Side-chain changes in a nanobody against a gp53-like tail fiber domain

An arginine stood out from one of the target's strands, met by a valine, an aspartate and a tryptophan of the starting nanobody. Just beyond it lay a threonine and a loop bearing two prolines. The target was a putative tail fiber protein with a gp53-like C-terminal domain. All structures and binding outcomes here were computed, and none was measured.

Target: MASFASGDGWMKLPNGKILQYGRGEAMPKLSTQTMRITFPIPFPKKADIAMLSHSGDGGAPFGAGRGFVMSVEGPTLTGFNSAYRTASTSDKVSMNYSWWAVGE

Starting nanobody: EVQLVESGGRLVRTGGSLRLSCAASGLTNSNTTISWFRQAPGKEREVVADIYLDRSAPWHADFVKGRFTISRDNAKNTVYLQMNSLKPEDTAVYYCARIDHSGVRQYYHWGQGTQVTVSS

The predicted pose of the binder on its target:
């Protein structure tokens, strides 16, 4: 079955929506920063929802008590912004993150 | 290989206009975006605008809407940032960045930056 287009980090769904997803890494500081996450392809019509979560803290042991604060601002047709910072007293730990978005 | 060269930064007066250029070489990926970031003294880098290299899909941060316009020239592999109605708070080093998607991961390639100074 090859009826649904797809590519790296995106796929068309049977209902005509497009699912997009990916991951990356950031270095959160003690002060609030902003990053831009761009979609692999722009949504043609609208972006319905985007979600972002950290998925680890750069090799720190599970349960090390480190956390990150992050928002999802948008989304727009081309991506979304996140205001983010570390929730700990250290700015030396990277944040792995994962995201997904749905639109049309 | 990816190379990004910014140009066009200079001193301008409040209310003035300026166009920055980001010349990109080694482009091979249809999912590539070029983003402008800026970093003012003592502040963190912040995103200003982006655009896909292979289609007209620009985005602008709210703090520059109506004043800055990102555009591209495919024939020259160049992205522009037209900056109008400049204010002293627009003073910063402006960086262009190429954002590539390889699989599901994003990768940033940064230019060297170009200084924009807006005087009273």
């Amino acid at each position: 079955m090859a009826s649904f287009a797809s590519g790296d980090g995106w796929m068309k769904l049977p209902n005509g929506k497009i699912l997009q997803y990916g991951r990356g890494e950031a270095m959160p500081k003690l002060s609030t920063q902003t990053m831009r996450i761009t979609f692999p392809i722009p949504f043609p019509k609208k972006a319905d929802i985007a979600m972002l979560s950290h998925s680890g803290d750069g090799g720190a042991p599970f349960g090390a008590g480190r956390g990150f604060v992050m928002s999802v601002e948008g989304p727009t047709l081309t991506g979304f912004n996140s205001a983010y910072r570390t929730a700990s007293t250290s700015d030396k730990v990277s944040m792995n993150y994962s995201w997904w978005a749905v639109g049309e | 290989e990816v190379q990004l060269v910014e140009s066009g930064g200079r001193l301008v007066r409040t209310g003035g206009s300026l166009r920055l250029s980001c010349a990109a070489s080694g482009l091979t990926n249809s999912n590539t975006t070029i983003s402008w970031f800026r970093q003012a003294p003592g502040k963190e880098r912040e995103v200003v605008a982006d655009i896909y290299l292979d289609r007209s899909a620009p985005w602008h941060a709210d703090f520059v809407k109506g004043r800055f316009t990102i555009s591209r020239d495919n024939a020259k592999n160049t992205v522009y940032l037209q900056m109008n109605s400049l204010k002293p708070e627009d003073t910063a080093v402006y960086y262009c960045a190429r954002i590539d998607h390889s699989g599901v991961r994003q990768y940033y390639h940064w230019g060297q930056g170009t200084q924009v100074t807006v005087s009273s």

Numbering ran sequentially along each chain, without an antibody scheme. At the start, the binder's CDR2 lay against target R36, T78 and P42, while CDR3 reached across target T38 and P40 to Y21 and R23. Every change was made in the binder, and "the parent" means the best design at that point.

1. V104L + Q106R raised computed binding, and this mutant became the parent. Leucine kept valine's contacts with target Y21 and R23. R106 gave up glutamine's hydrogen bonds to target T38 and lay against I37, while binder D50 picked up a bond to T38. The longer side chains may have covered the strands better, though neither was tested alone.

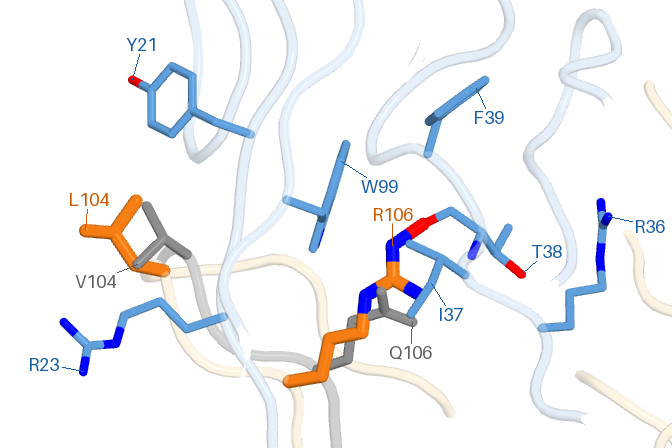
Q106R and V104L near target Y21, R23, I37 and T38, with old side chains gray, new ones orange and target residues blue. These views use one predicted model apiece and draw its polar contacts as dashes; the text follows the consensus of the predictions, so the two can differ.

2. N31I + R55T + H101Y + L104G gave a large predicted loss. In the parent, R55 had rested on target P42, H101 on T38 and P40, and L104 on Y21 and R23, with N31 only grazing the surface. The mutant could not be placed reliably, so no new contacts revealed which change was responsible.

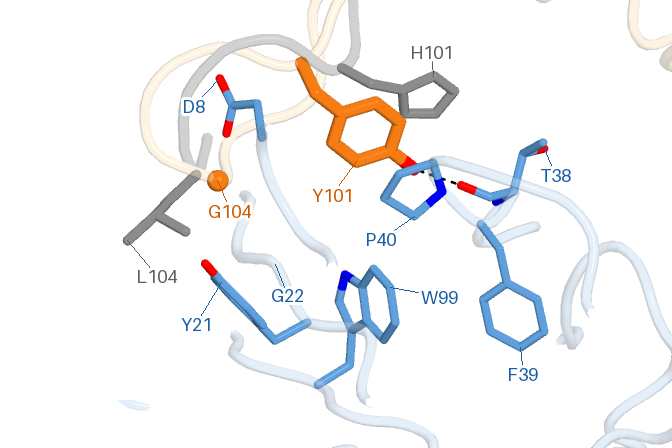
H101Y and L104G with target D8, Y21, T38, P40 and W99.

3. R55N + A57V left computed binding about level, so the parent stayed. Valine touched target P42 as alanine had, while the shorter N55 hardly reached it. The long arginine was apparently dispensable, at least with valine nearby.

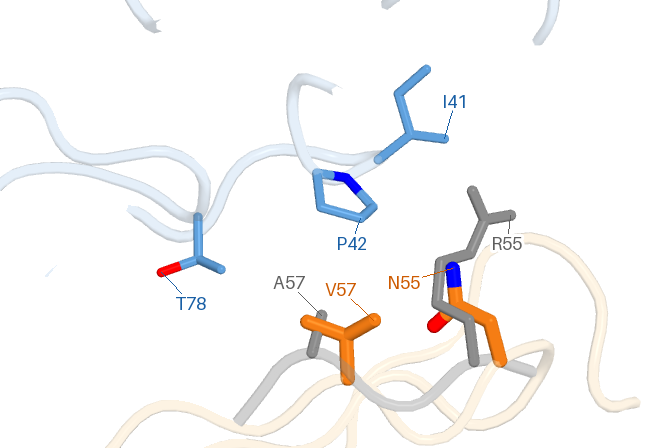
A57V and R55N beside target I41, P42 and T78.

4. With T33I + D54N, computed binding went up, and both changes were kept. Isoleucine sat on target T38 as threonine had, offering more nonpolar surface, while position 54 shed a negative charge without making steady contact. Binder H101 gained hydrogen bonds to T38 as D50 lost its own. Better packing around T38 was a plausible cause, but D54N could have contributed.

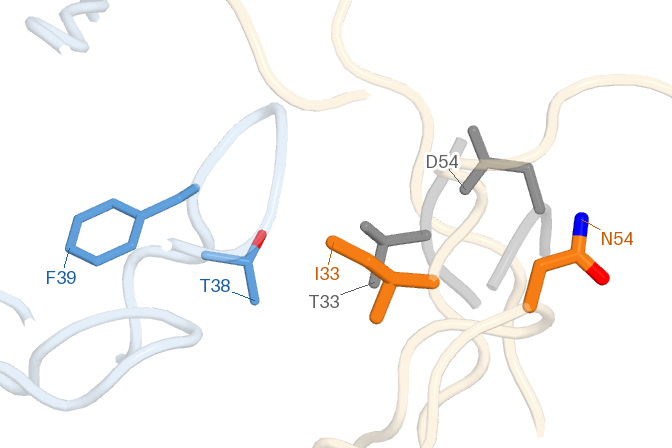
T33I and D54N with target T38 and F39.

5. W59D + S102K sent computed binding sharply down. Tryptophan had lain against target R36; aspartate formed a salt bridge with it and hydrogen bonds to T76 and T78. Position 102 only brushed target D8 either way. The new polar bonds probably could not replace a broad ring against arginine, since charged groups pay heavily to shed their water.

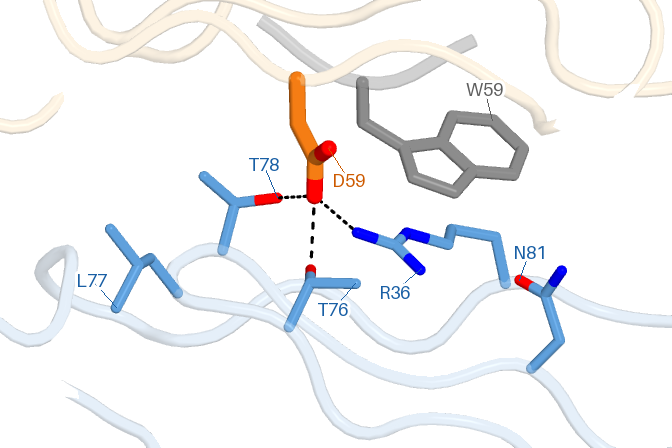
W59D among target R36, T76, T78 and N81.

6. Y52F + R105G made little difference to computed binding and was not kept. Losing the hydroxyl removed a hydrogen bond to the backbone of target F39, but the ring still covered I41, P42 and T78 and added P40. Glycine gave up packing against target R23 while removing a positive charge beside it, effects that may have cancelled.

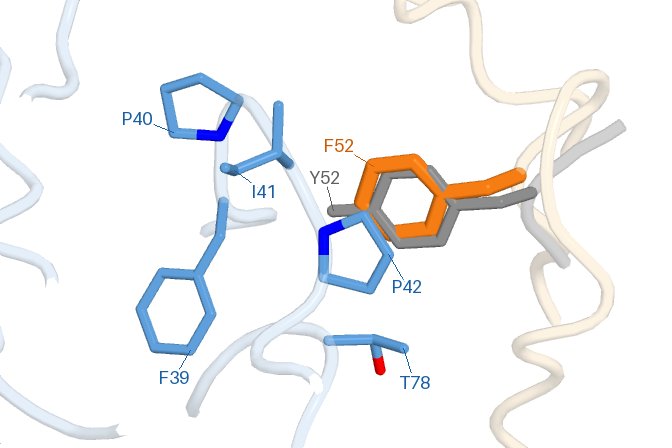
Y52F against target F39, P40, I41, P42 and T78.

7. A large predicted loss followed N31Y + A57T + H101L + R106T. Leucine retained contact with target P40 but lost histidine's hydrogen bonds to T38 and its contact with F39. T106 had a backbone bond to target R23 but lacked arginine's reach to I37 and Y97. These losses seemed to outweigh new packing by Y31 on target W10 and T57 on P42.

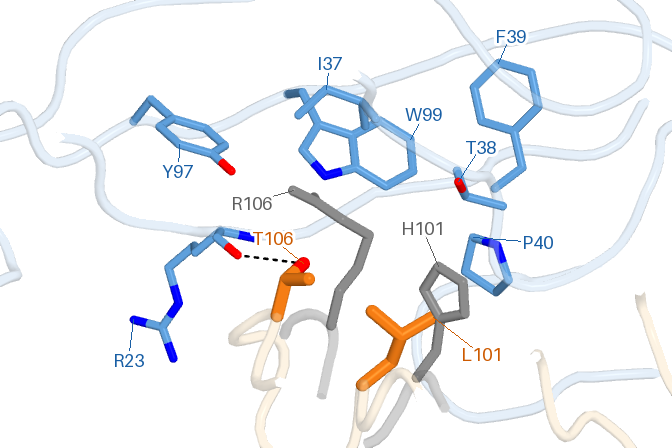
H101L and R106T with target R23, I37, T38, P40 and Y97.

8. N31E + H101S lowered computed binding. E31 lost asparagine's contact with target I41, and serine left the T38, F39 and P40 patch that histidine had occupied. Binder R106 also let go of target I37 and Y97. This suggested that position 101 needed a larger side chain, although the new charge at 31 may have shared the blame.

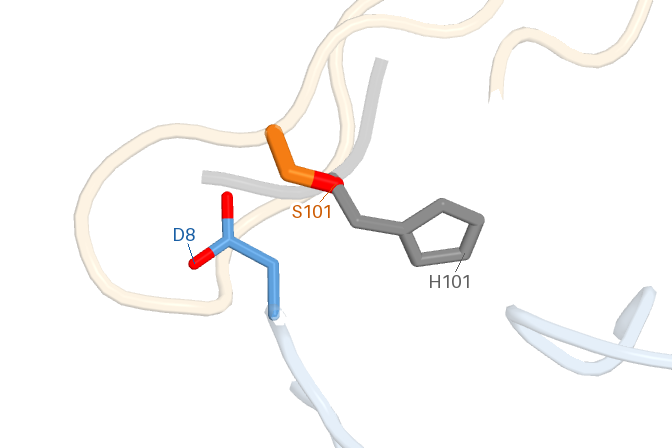
H101S near target D8, with the old binder laid onto the new pose.

9. Y52V + R55K + H101Y + G103K produced a predicted gain and became the parent. Y101 kept the hydrogen bond to the backbone of target T38 and the contacts with F39 and P40, and extended to D8 and W99. The smaller V52 touched only target P42, while binder N31 and I33 also settled onto that proline. K55 traded P42 for a bond to the backbone of target P44, and K103 preserved glycine's backbone bond to D8. The larger ring at 101 and the repacking around P42 both looked helpful, but their effects were not separated.

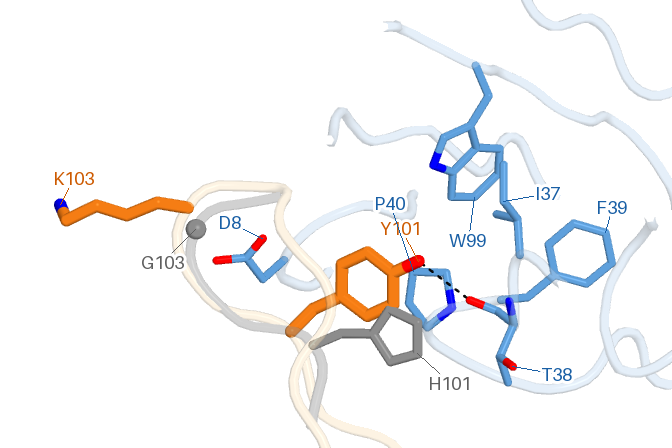
H101Y and G103K with target D8, T38, F39, P40 and W99.

10. Computed binding fell with N31H + T32L + I99L + S102F. Position 31 lost its contact with target P42, although L32 now leaned on that residue. L99 met target T38 as isoleucine had, and F102 remained at the fringe of D8. These modest shifts did not clearly explain the loss.

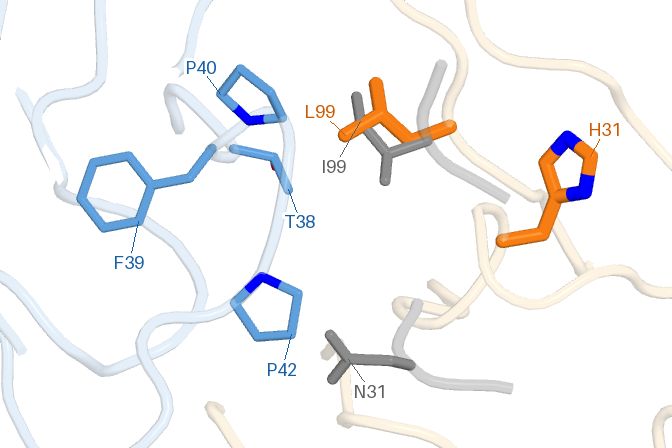
I99L and N31H with target T38, F39, P40 and P42.

11. W59D + R106Q caused a steep drop in computed binding. Aspartate bonded to target T76 but abandoned tryptophan's contacts with R36 and N81. Glutamine bonded to the target backbone at R36 and T38, yet lost I37 and Y97. Both mutants carrying W59D had now fared very poorly, strengthening the case for the tryptophan.

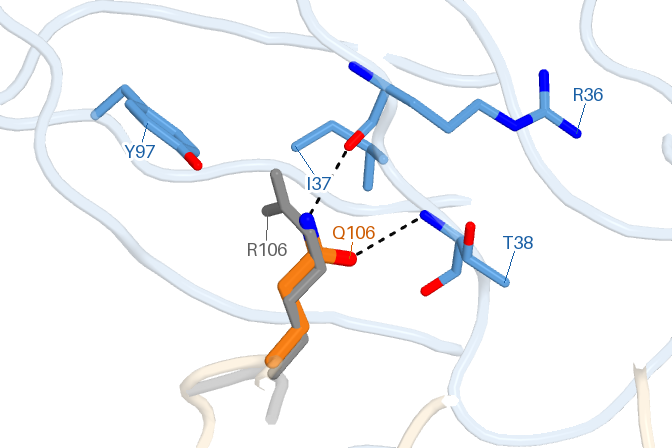
R106Q beside target R36, I37, T38 and Y97.

12. For D50S + V52W, the predicted loss was large. D50 had formed a salt bridge with target R36 and a hydrogen bond to T78, and V52 had rested on P42. No dependable pose emerged for the mutant, so the missing charge and crowding by tryptophan remained only possible explanations.

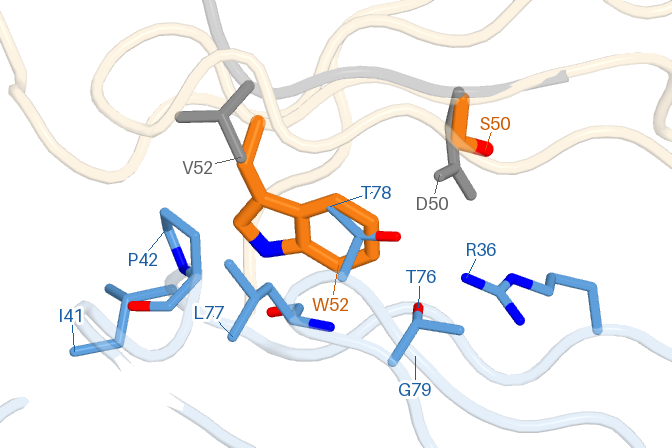
V52W and D50S laid onto the parent's pose, near target R36, P42 and T78.

13. A57V + L104F + R105G + R106E drove computed binding far down. The original residues had contacted target L77, Y21, R23, I37 and Y97, and the mutant's placement was too uncertain to interpret. Shortening position 106 and reversing its charge was one suspect, but the other changes could not be cleared.

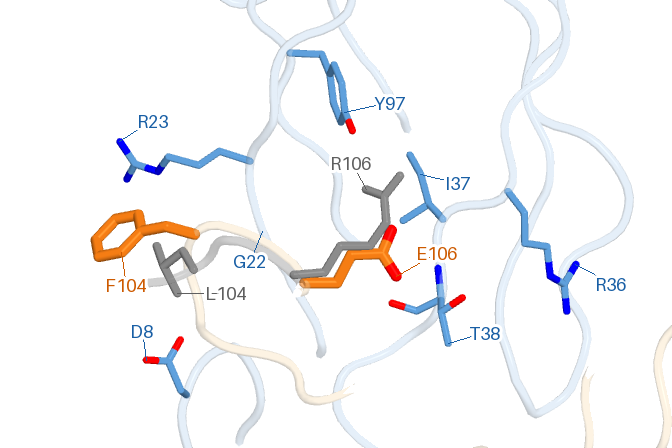
R106E and L104F laid onto the parent's pose, with target D8, R23, I37 and Y97.

14. After S102R + L104G, computed binding was essentially unchanged, and the parent was retained. Glycine lost leucine's packing against target Y21 and R23 but kept the backbone hydrogen bonds to D8 and R23. R102, like serine, scarcely reached D8. At position 104, the backbone appeared to matter more than the side chain.

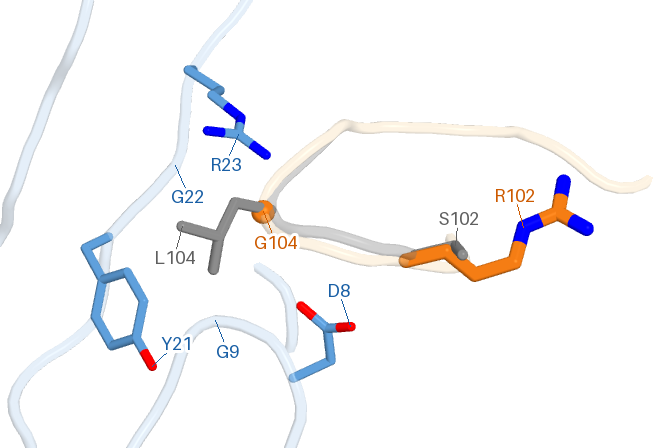
L104G and S102R with target D8, Y21 and R23.

15. I99L + S102R + K103F + L104G came out as a predicted loss. G104 again lost leucine's packing, L99 still touched target T38, and F103 kept its backbone bond to D8 while adding one to R23. Comparison with mutant 14 pointed to I99L, K103F or both, though the contacts offered no clear reason.

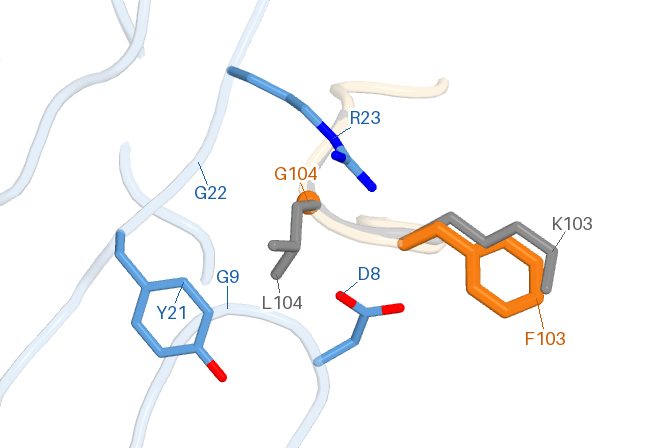
L104G and K103F with target D8, Y21 and R23.

16. V52Y + S102R took computed binding down. Tyrosine spread from target P42 onto T38, F39, I41 and T78 and bonded to the target backbone, while R102 stayed marginal. However, binder N31 lost P42, and I33 lost both P42 and T78. Since S102R had been tolerated in mutant 14, the likelier cause was the ring displacing useful CDR1 packing.

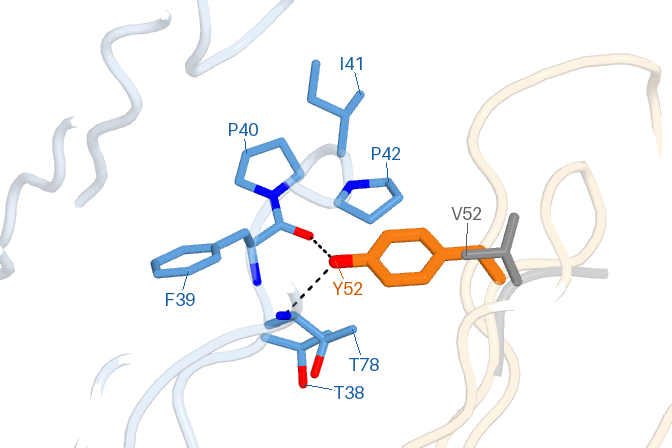
V52Y with target T38, F39, I41, P42 and T78, the old binder laid onto the new pose.

17. V52Y + S56G + I99L + R106Q reduced computed binding. Tyrosine again made more contacts of its own while binder N31 and I33 came off target P42. Q106 lacked arginine's contacts with target I37 and Y97, L99 stayed on T38, and position 56 had no lasting contact before or after. The pattern again suggested competition around P42, though the other changes may have added to the loss.

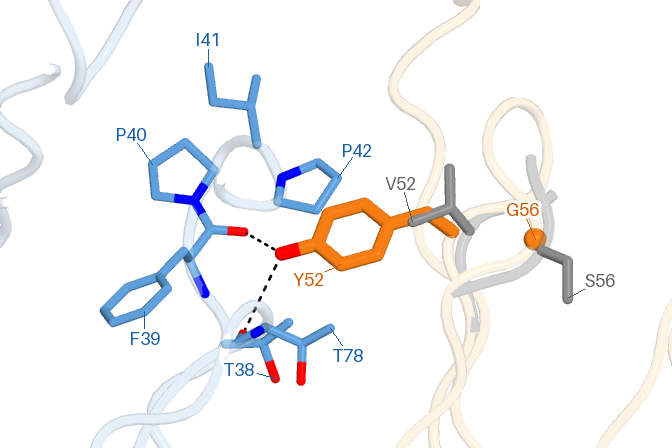
V52Y and S56G near target T38, I41, P42 and T78, the old binder laid onto the new pose.

The best design was mutant 9, with computed binding far above that of the starting nanobody. It carried T33I + Y52V + D54N + R55K + H101Y + G103K + V104L + Q106R, and its interface was predicted with confidence.

Final nanobody: EVQLVESGGRLVRTGGSLRLSCAASGLTNSNTIISWFRQAPGKEREVVADIVLNKSAPWHADFVKGRFTISRDNAKNTVYLQMNSLKPEDTAVYYCARIDYSKLRRYYHWGQGTQVTVSS

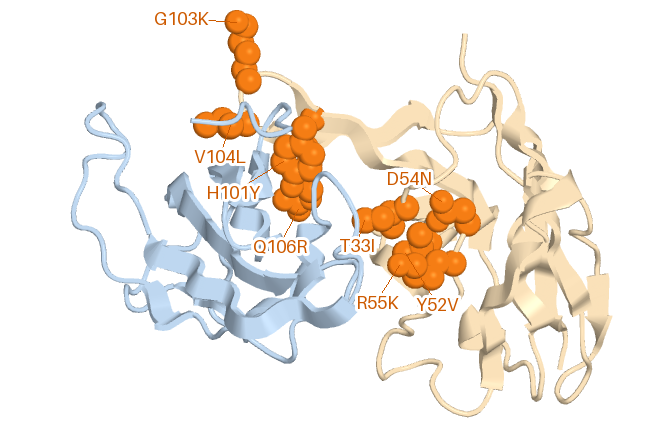
The final complex, with the target pale blue, the binder pale orange and side chains that differ from the start as orange spheres.

The predictions favored meeting target R36 with a large aromatic at binder position 59 and, less certainly, an acid at 50. Around target T38, F39 and P40, they favored a ring at 101 that could also donate a hydrogen bond, supported by isoleucines at 33 and 99. Near target P42, the final design did best with a compact valine at 52, which seemed to leave room for binder N31 and I33. Further along CDR3, the preferred arrangement had R106 reaching target I37 and Y97, with the backbone of 103 and 104 bonding to D8 and, from 104, to R23.

The changes to avoid, all seen in combination with others, were aspartate at 59, serine at 50, leucine or serine at 101, leucine at 99, shorter replacements for R106, and a bulky ring at 52 once CDR1 had settled onto P42. Extra contacts at one position often came with a predicted loss when existing packing was given up to make them.